# Shaping a minibinder against a DNA starvation/stationary phase protection protein

Our target was the DNA starvation/stationary phase protection protein of a Calditrichota bacterium, or possibly one domain of it. Its binding site was mostly helical, bringing together a stretch from the first half of the chain and the C-terminal end.

Target sequence: MELKTLDTLHEDTTYTQNVSDKMNGLLASFTVYYQNLRGLHWNISGPAFFQLHLQFETLYNRAAVAIDDIAERILAVNGKPLHTLEDYLQQSVIPQTRNVSDDQEAALTVANNIRLLVQAEKEILHAATEHKDDGTADLMTRLIHEQEKDHWMMRAYLGQ

We began with this 81-residue minibinder: GSAKGAEDLSPEERKEMAEAVEELDALEAELQELADEGSEEAKANLKISKNFKNMGQKDGEVEMVQYAVSMAAKFLEYVRQ

Folding the sequences together gives this model.
């Protein structure tokens, strides 16, 4: 008796390896961003504490959802999501934030993190669109839309 | 050619903006009272509120002003509980 292998929905292994590598970079970066936001939420001080303390919590809760969505998209395209802290630090384009409690510096740090995430998302979006990978393109478009709004809000906190 | 301006708002959007600004102005008056009494948190929240209002009006983004309304209201509730 021969067991039948299930067909995959994504058969171009050159593309799926490439896009899952890019998404693993995004996953790693989003994970560092998530932890940066938690640290900023805990350590924020100064007169803007109330608003930024709440905003950073909103952002990291949404980041946690995005992290899961990205990891599961990697699985859906037959990739293997990174899942260790060492790999995340190694693959992230976002540096760890340390010893930041000033409210203006915190908002600027978050704005810069968002810019890097959006840049990575746009690169994945372009690759997915070229390959007609609608599922990946849809996820990237949603993240870009949400995070451009987040960046806009950080600009408002900074008065820019 | 990038930012939508206030002149691009529909009549309905202009009404929404005016309503949000009116509501925010009332909350800002309360923030100003606390700031005049020496509250540094109220001063910061007032400055941020004005930033959101100015950017929202300039860019024609009602949601930015509505967000400022929500945060000002939450802050006032927080300090008065």
């Amino acid at each position: 008796m021969e067991l039948k292998t299930l067909d995959t929905l994504h058969e171009d292994t050159t593309y799926t390896q490439n896009v899952s590598d890019k998404m693993n970079g995004l996953l790693a970066s989003f994970t560092v961003y998530y932890q940066n936001l938690r640290g900023l939420h805990w350590n924020i001080s100064g007169p803007a504490f109330f608003q930024l303390h709440l905003q950073f919590e909103t952002l990291y809760n949404r980041a946690a959802v995005a992290i899961d969505d990205i990891a599961e998209r990697i699985l859906a395209v037959n990739g293997k999501p990174l899942h260790t802290l060492e790999d995340y630090l190694q693959q992230s384009v976002i540096p760890q934030t340390r010893n930041v409690s000033d409210d203006q510096e915190a908002a600027l740090t978050v704005a810069n993190n968002i810019r890097l995430l959006v840049q990575a998302e746009k690169e994945i979006l372009h690759a997915a669109t070229e390959h007609k990978d609608d599922g990946t393109a849809d996820l990237m478009t949603r993240l870009i839309h949400e995070q451009e709004k987040d960046h806009w809000m950080m600009r408002a906190y900074l008065g820019q | 050619g990038s930012a939508k301006g206030a002149e691009d708002l529909s009549p309905e959007e202009r009404k929404e903006m005016a309503e949000a600004v009116e509501e925010l102005d009332a909350l800002e008056a309360e923030l100003q009272e606390l700031a005049d009494e020496g509250s540094e948190e109220a001063k910061a929240n007032l400055k941020i509120s004005k930033n959101f209002k100015n950017m929202g009006q300039k860019d024609g983004e009602v949601e930015m002003v509505q967000y400022a309304v929500s945060m000002a209201a939450k802050f006032l509730e927080y300090v008065r509980q």

All structures and binding effects here were computed, and only experiments could confirm them.

In the starting model, the binder's second and third helices lay across target residues P47, F50, Q51, L54 and Q55, and across the stretch from K149 to G159. A script chose the substitutions, and each candidate was built from and compared with the incumbent, the best design so far.

## E28M

We started in the binder's first helix with E28M, replacing a glutamate that had no lasting contact with the target. Predicted affinity was essentially unchanged. The methionine found no steady partner either, which probably explains the indifference, although binder M64 slipped off target A156. The starting design remained the incumbent.

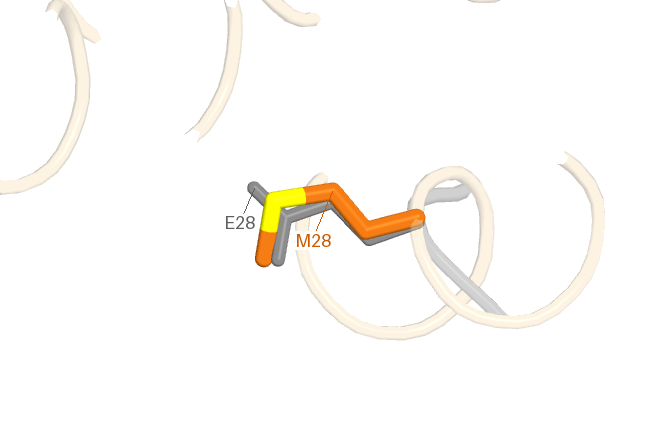
E28M is shown with no target residue near enough to draw; close-ups use gray for the old side chain, orange for the new and blue for the target. Throughout, dashed lines are the polar contacts of just the one model drawn; the text goes by what most predictions agree on, which may be fewer bonds.

## I48L and Y67R

This candidate combined I48L in helix 2 with Y67R in helix 3. I48 had rested against target Q51 and Y157, while Y67 had hydrogen-bonded to target Q55 and Y157 and leaned on M153. The pair was far inferior by the score, and the binder could not be placed reliably. A flexible, charged arginine may have been a poor substitute for the ring and hydroxyl, but leucine's different branching could also have mattered.

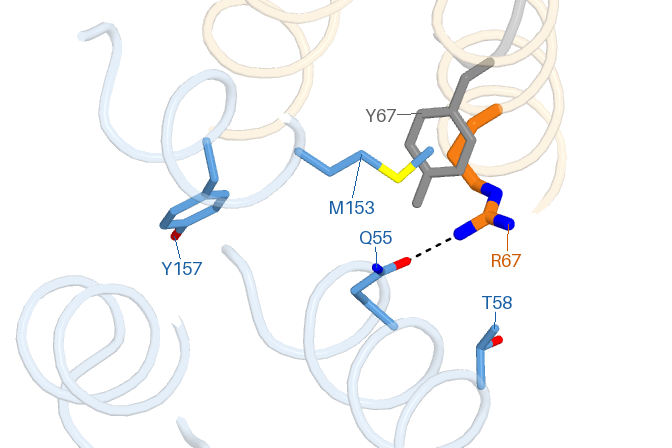
Y67R is shown with target Q55, T58, M153 and Y157.

## E41S and N51D

Both E41S and N51D fell in helix 2. E41 had only grazed target P47, whereas N51 had hydrogen-bonded to the backbone of target A156 and touched G159. Together they were expected to reduce affinity sharply, and no dependable complex emerged. Aspartate lacks asparagine's hydrogen-bond donor, a plausible handicap beside a backbone carbonyl, though the serine may have shared the blame.

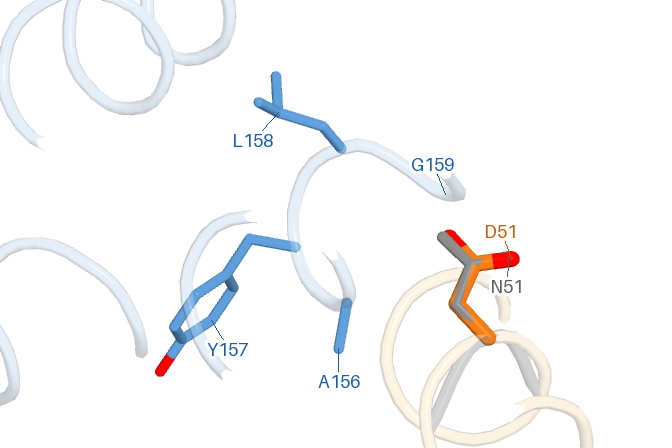
N51D, superimposed on the earlier design's pose, is shown with target A156, Y157, L158 and G159.

## E28M and R80N

Here E28M returned alongside R80N, near the end of helix 3. Neither original residue had held a steady contact with the target. By the score, the candidate was about level with the incumbent. Neither replacement engaged the target, suggesting that these positions had little say in binding, and neither was kept.

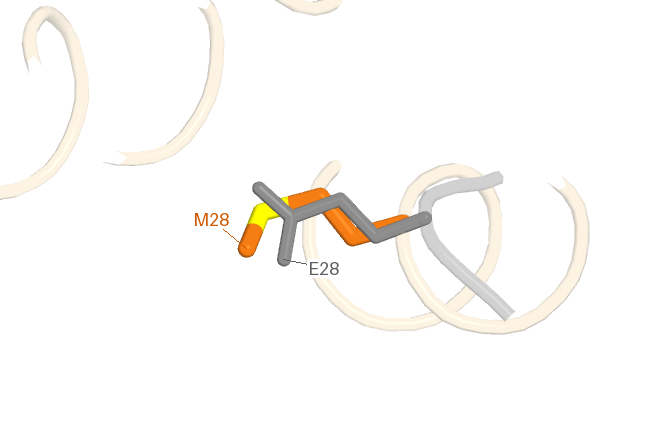
E28M is shown again, with no target residue within drawing distance.

## N45S and E61R

Next came N45S in helix 2 and E61R in the loop that followed it. N45 had touched and hydrogen-bonded to target Q51, and E61 had lain against target W152. The modelled interaction got stronger, and both substitutions entered the new incumbent.

Serine kept the bond to Q51 with less bulk, and arginine still met W152. Elsewhere, binder E63 lost its salt bridge to target K149, and binder M64 left target A156. A positive charge can sit favorably against a tryptophan ring, which might have helped, but this comparison could not divide the credit.

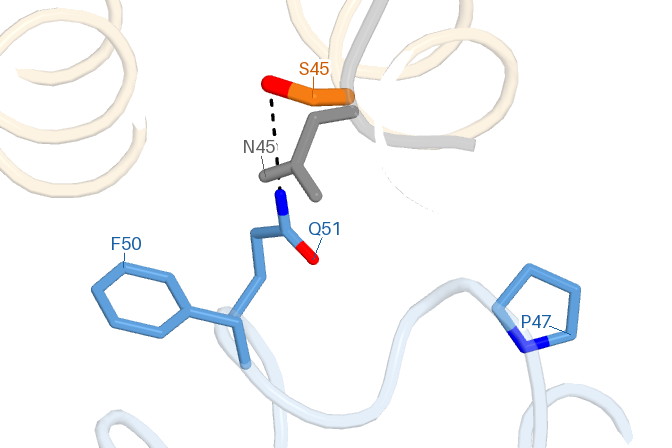
N45S is shown with target P47, F50 and Q51.

## D59N and Y78R

D59N changed a helix 2 residue that hydrogen-bonded to target W152 in the incumbent, and Y78R changed a helix 3 ring that lay against target F50. Predicted affinity fell steeply, leaving no trustworthy binding arrangement. Asparagine may have accepted the hydrogen bond less well, or arginine may have suited F50 less than an aromatic ring did.

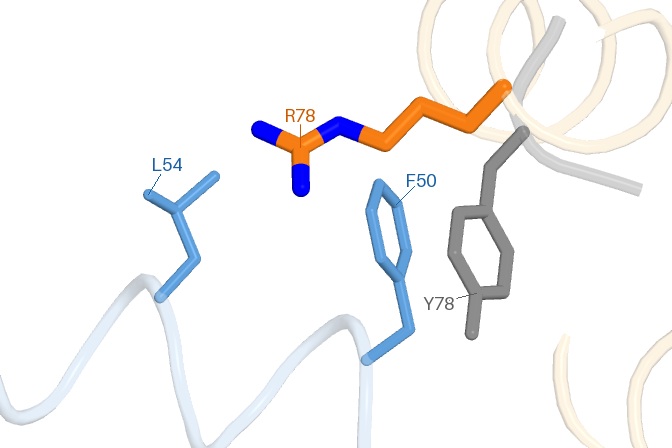
Y78R is shown with target F50 and L54.

## F52L and Y67V

With F52L and Y67V, two aromatic residues became aliphatic. F52, in helix 2, had nestled among target W152, M153, A156 and Y157, and Y67 had bonded to Q55 and Y157 while touching M153. This candidate proved far inferior by the score. Its placement was too uncertain to read contacts from, but smaller side chains probably covered the patch less fully, and valine could not supply tyrosine's hydrogen bonds.

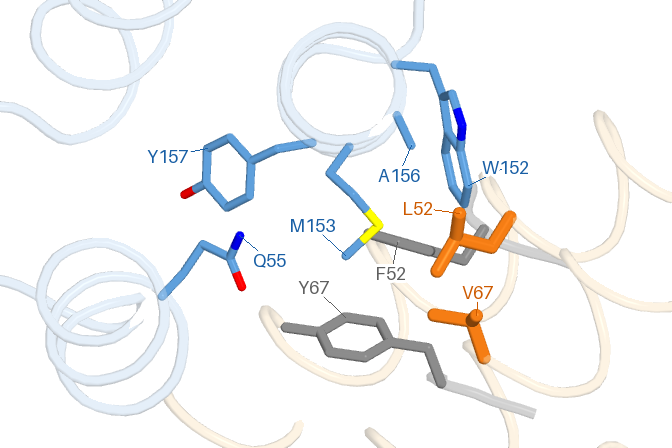
F52L and Y67V are shown with target Q55, W152, M153, A156 and Y157.

## E40W and Y78V

E40W put a ring into helix 2, where glutamate had brushed target P47, while Y78V replaced the ring beside target F50. The expected result was a large reduction in affinity, with no convincing docked structure. Valine may have been too short to reach F50, or tryptophan too bulky near P47.

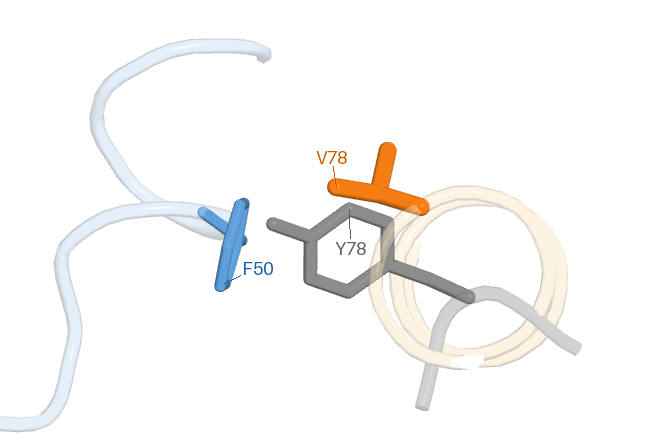
Y78V is shown with target F50.

## E63D

E63D shortened an acidic side chain in helix 3 by one methylene group. In the incumbent, that glutamate had no stable partner on the target. The substitution was expected to enhance affinity greatly, and it joined N45S and E61R in the new incumbent.

Aspartate formed a salt bridge with target K149, restoring a pairing seen in the starting design. Binder M64 also gained contact with target M153, and binder N51 shifted its packing from target G159 to A156. Since the charge was unchanged, the likely explanation was geometry: the shorter, less flexible side chain presented its carboxylate better to the lysine.

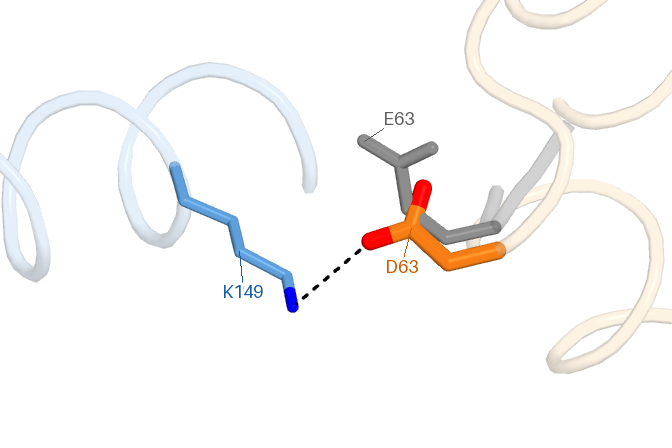
E63D is shown with target K149.

## R61E and Y67E

R61E and Y67E introduced two glutamates. R61 had rested on target W152, and Y67 had retained its hydrogen bonds to Q55 and Y157 and its contact with M153. The modelled interaction became much weaker.

The glutamates still touched W152 and M153, respectively, but the hydrogen bonds disappeared. Binder F52 and M55 also lost W152, and binder M64 lost target K149. Removing tyrosine's bonds and placing a charge against methionine probably hurt, although the charge reversal in the loop could have contributed.

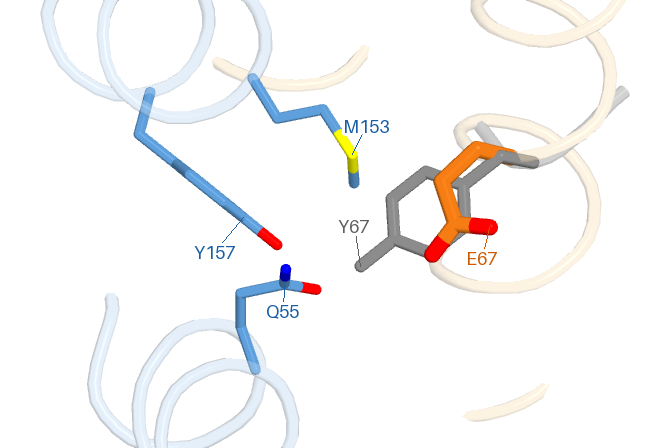
Y67E is shown with target Q55, M153 and Y157.

## E41D

E41D trimmed a methylene from the helix 2 glutamate that skimmed target P47. The candidate was far inferior by the score and yielded no reliable pose. So faint a contact did not explain so large an effect. Evidently, the benefit of shortening glutamate at position 63 was no general rule.

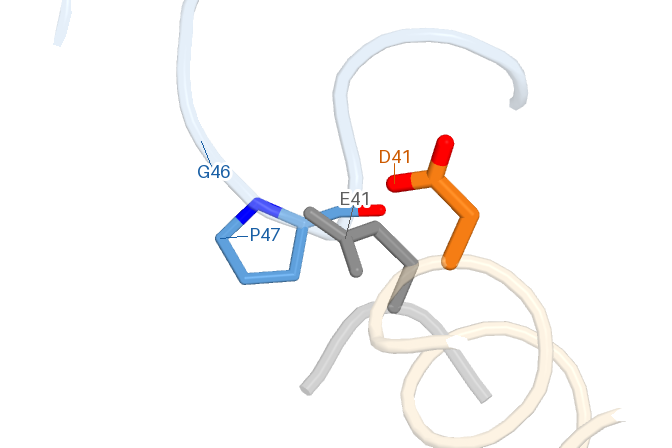
E41D is shown with target G46 and P47.

## E40Y and R61N

This candidate paired E40Y with R61N. By now E40 sat against target P47, and R61 against target W152. A large drop in predicted affinity followed. Each replacement made only glancing contact with its partner, and binder D63 lost its salt bridge to target K149, while binder N51 regained target G159. Looser packing and the missing bridge were plausible causes, though neither substitution could be singled out.

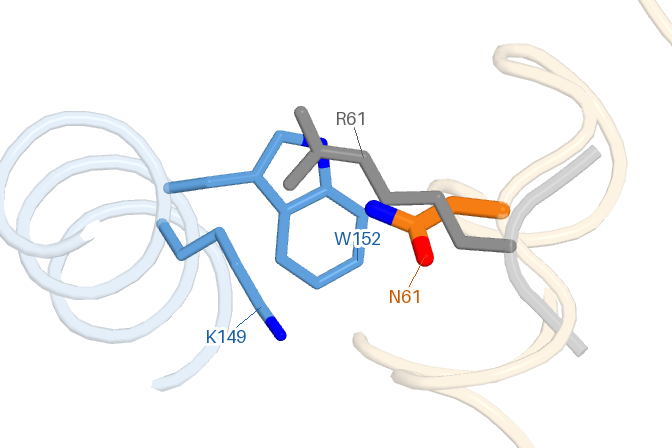
R61N is shown with target K149 and W152.

## Y78G

Y78G exchanged the tyrosine beside target F50 for glycine. On its own, it was expected to reduce affinity substantially.

Glycine held no contact with the target, and helix 2 changed its contacts too. Binder N51 moved its backbone hydrogen bond from target A156 to Y157, binder F52 lost target M153, and binder A44 picked up target A48. The ring probably helped seat the binder, consistent with the earlier candidates carrying arginine or valine here. Glycine may also have loosened the helix.

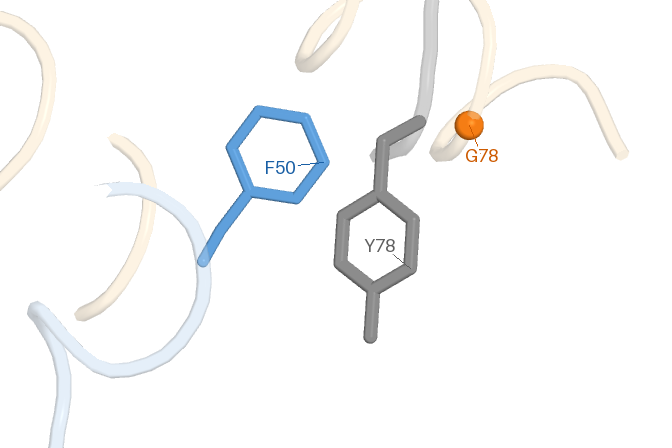
Y78G is shown with target F50.

## D59M

D59M placed a hydrophobic side chain where aspartate had hydrogen-bonded to target W152. The modelled interaction weakened markedly. Methionine found no lasting contact, and binder N51, F52 and M64 lost packing against target A156, W152 and K149, respectively. The tryptophan's ring NH seemed to favor a strong acceptor here, a reading that also fitted the candidate containing D59N.

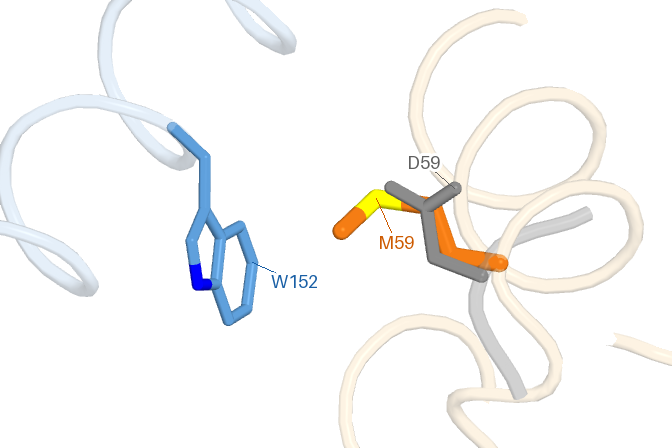
D59M is shown with target W152.

## R61E

R61E, alone this time, returned the loop arginine on target W152 to its original glutamate. The candidate was inferior by the score. Glutamate still lay against W152, while binder N51 shifted its packing from target A156 to G159.

This comparison isolated a benefit from arginine, perhaps an attraction between its positive charge and the ring, which neither glutamate nor asparagine could offer. The loss was milder than when Y67E came along, suggesting that Y67E had carried its own cost.

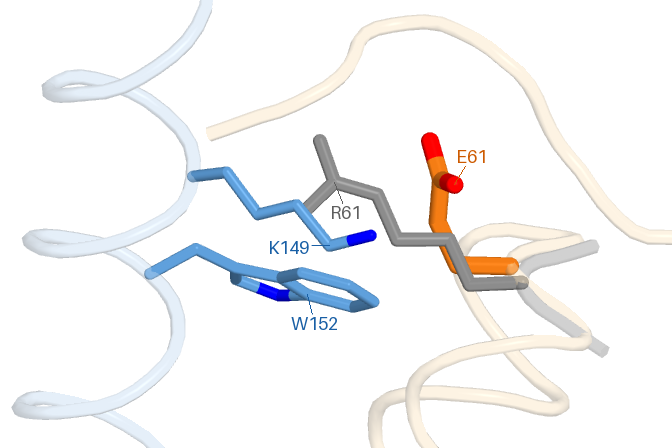
R61E is shown with target K149 and W152.

## M64N

In helix 3, M64N replaced a methionine that touched target K149, W152 and M153. Affinity was expected to fall considerably. Asparagine retained only W152, probably because it was too short and polar to span the nonpolar parts of those side chains.

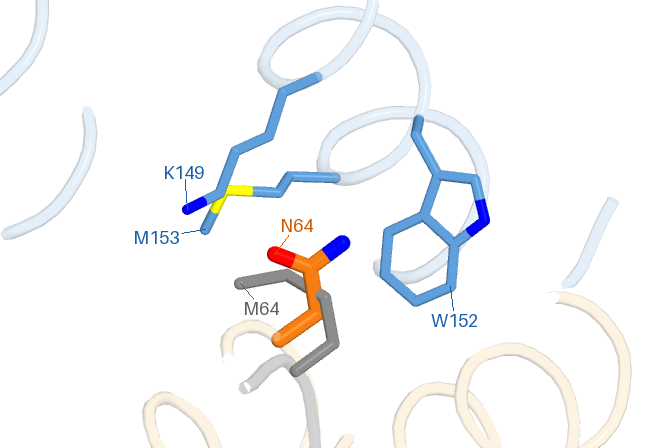
M64N is shown with target K149, W152 and M153.

## I48V and N51W

I48V made one helix 2 residue smaller, and N51W made another larger. I48 had leaned on target Q51 and Y157, while N51 had touched target A156 and bonded to its backbone. The modelled interaction was far weaker, and no bound arrangement could be trusted. Valine may have left a gap, or tryptophan may have crowded the target's backbone.

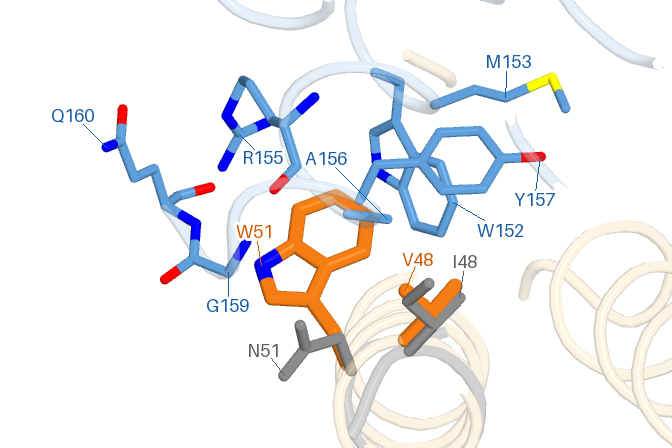
N51W and I48V, superimposed on the earlier design's pose, are shown with target W152, M153, R155, A156, Y157, G159 and Q160.

## The resulting design and its lessons

The best design overall carried N45S, E61R and E63D, and was far superior to the start by the score, with a confidently predicted interface.

Final sequence: GSAKGAEDLSPEERKEMAEAVEELDALEAELQELADEGSEEAKASLKISKNFKNMGQKDGRVDMVQYAVSMAAKFLEYVRQ

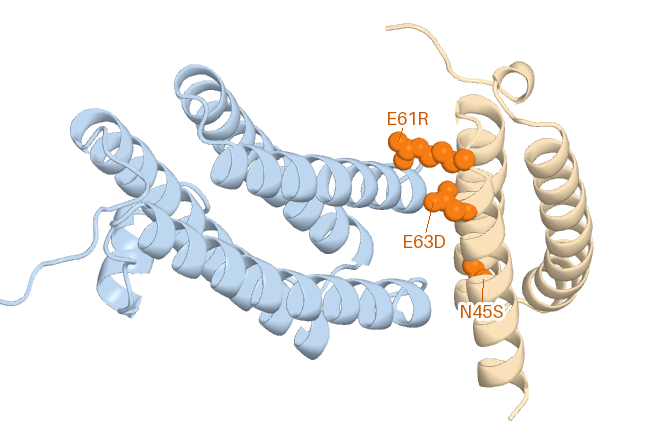
The whole final complex is shown with the target in pale blue, the binder in pale orange, and the side chains changed by N45S, E61R and E63D as orange spheres.

So what did this target want? The predictions favored a hydrophobic center, with binder I48, F52, M55 and M64 covering the target surface around W152, M153, A156 and Y157. Binder Y67 added a ring and a hydroxyl that bonded to target Q55 and Y157. Further along helix 3, binder M71, K74, F75 and Y78 gathered around target F50, with tyrosine preferred at position 78.

Around that center, the predictions favored well-placed polar groups on the binder: a short acid at 63 for target K149, and an aspartate at 59 and an arginine at 61 for target W152. Serine at 45 bonded to target Q51 and asparagine at 51 to the backbone of target A156, though both positions were changed only in pairs.

The models argued against shrinking the central hydrophobic residues, exchanging interface rings for charged or small side chains, and removing those hydrogen bonds. They tolerated the substitutions at binder positions 28 and 80, but favored keeping glutamate at 41, however light its contact appeared.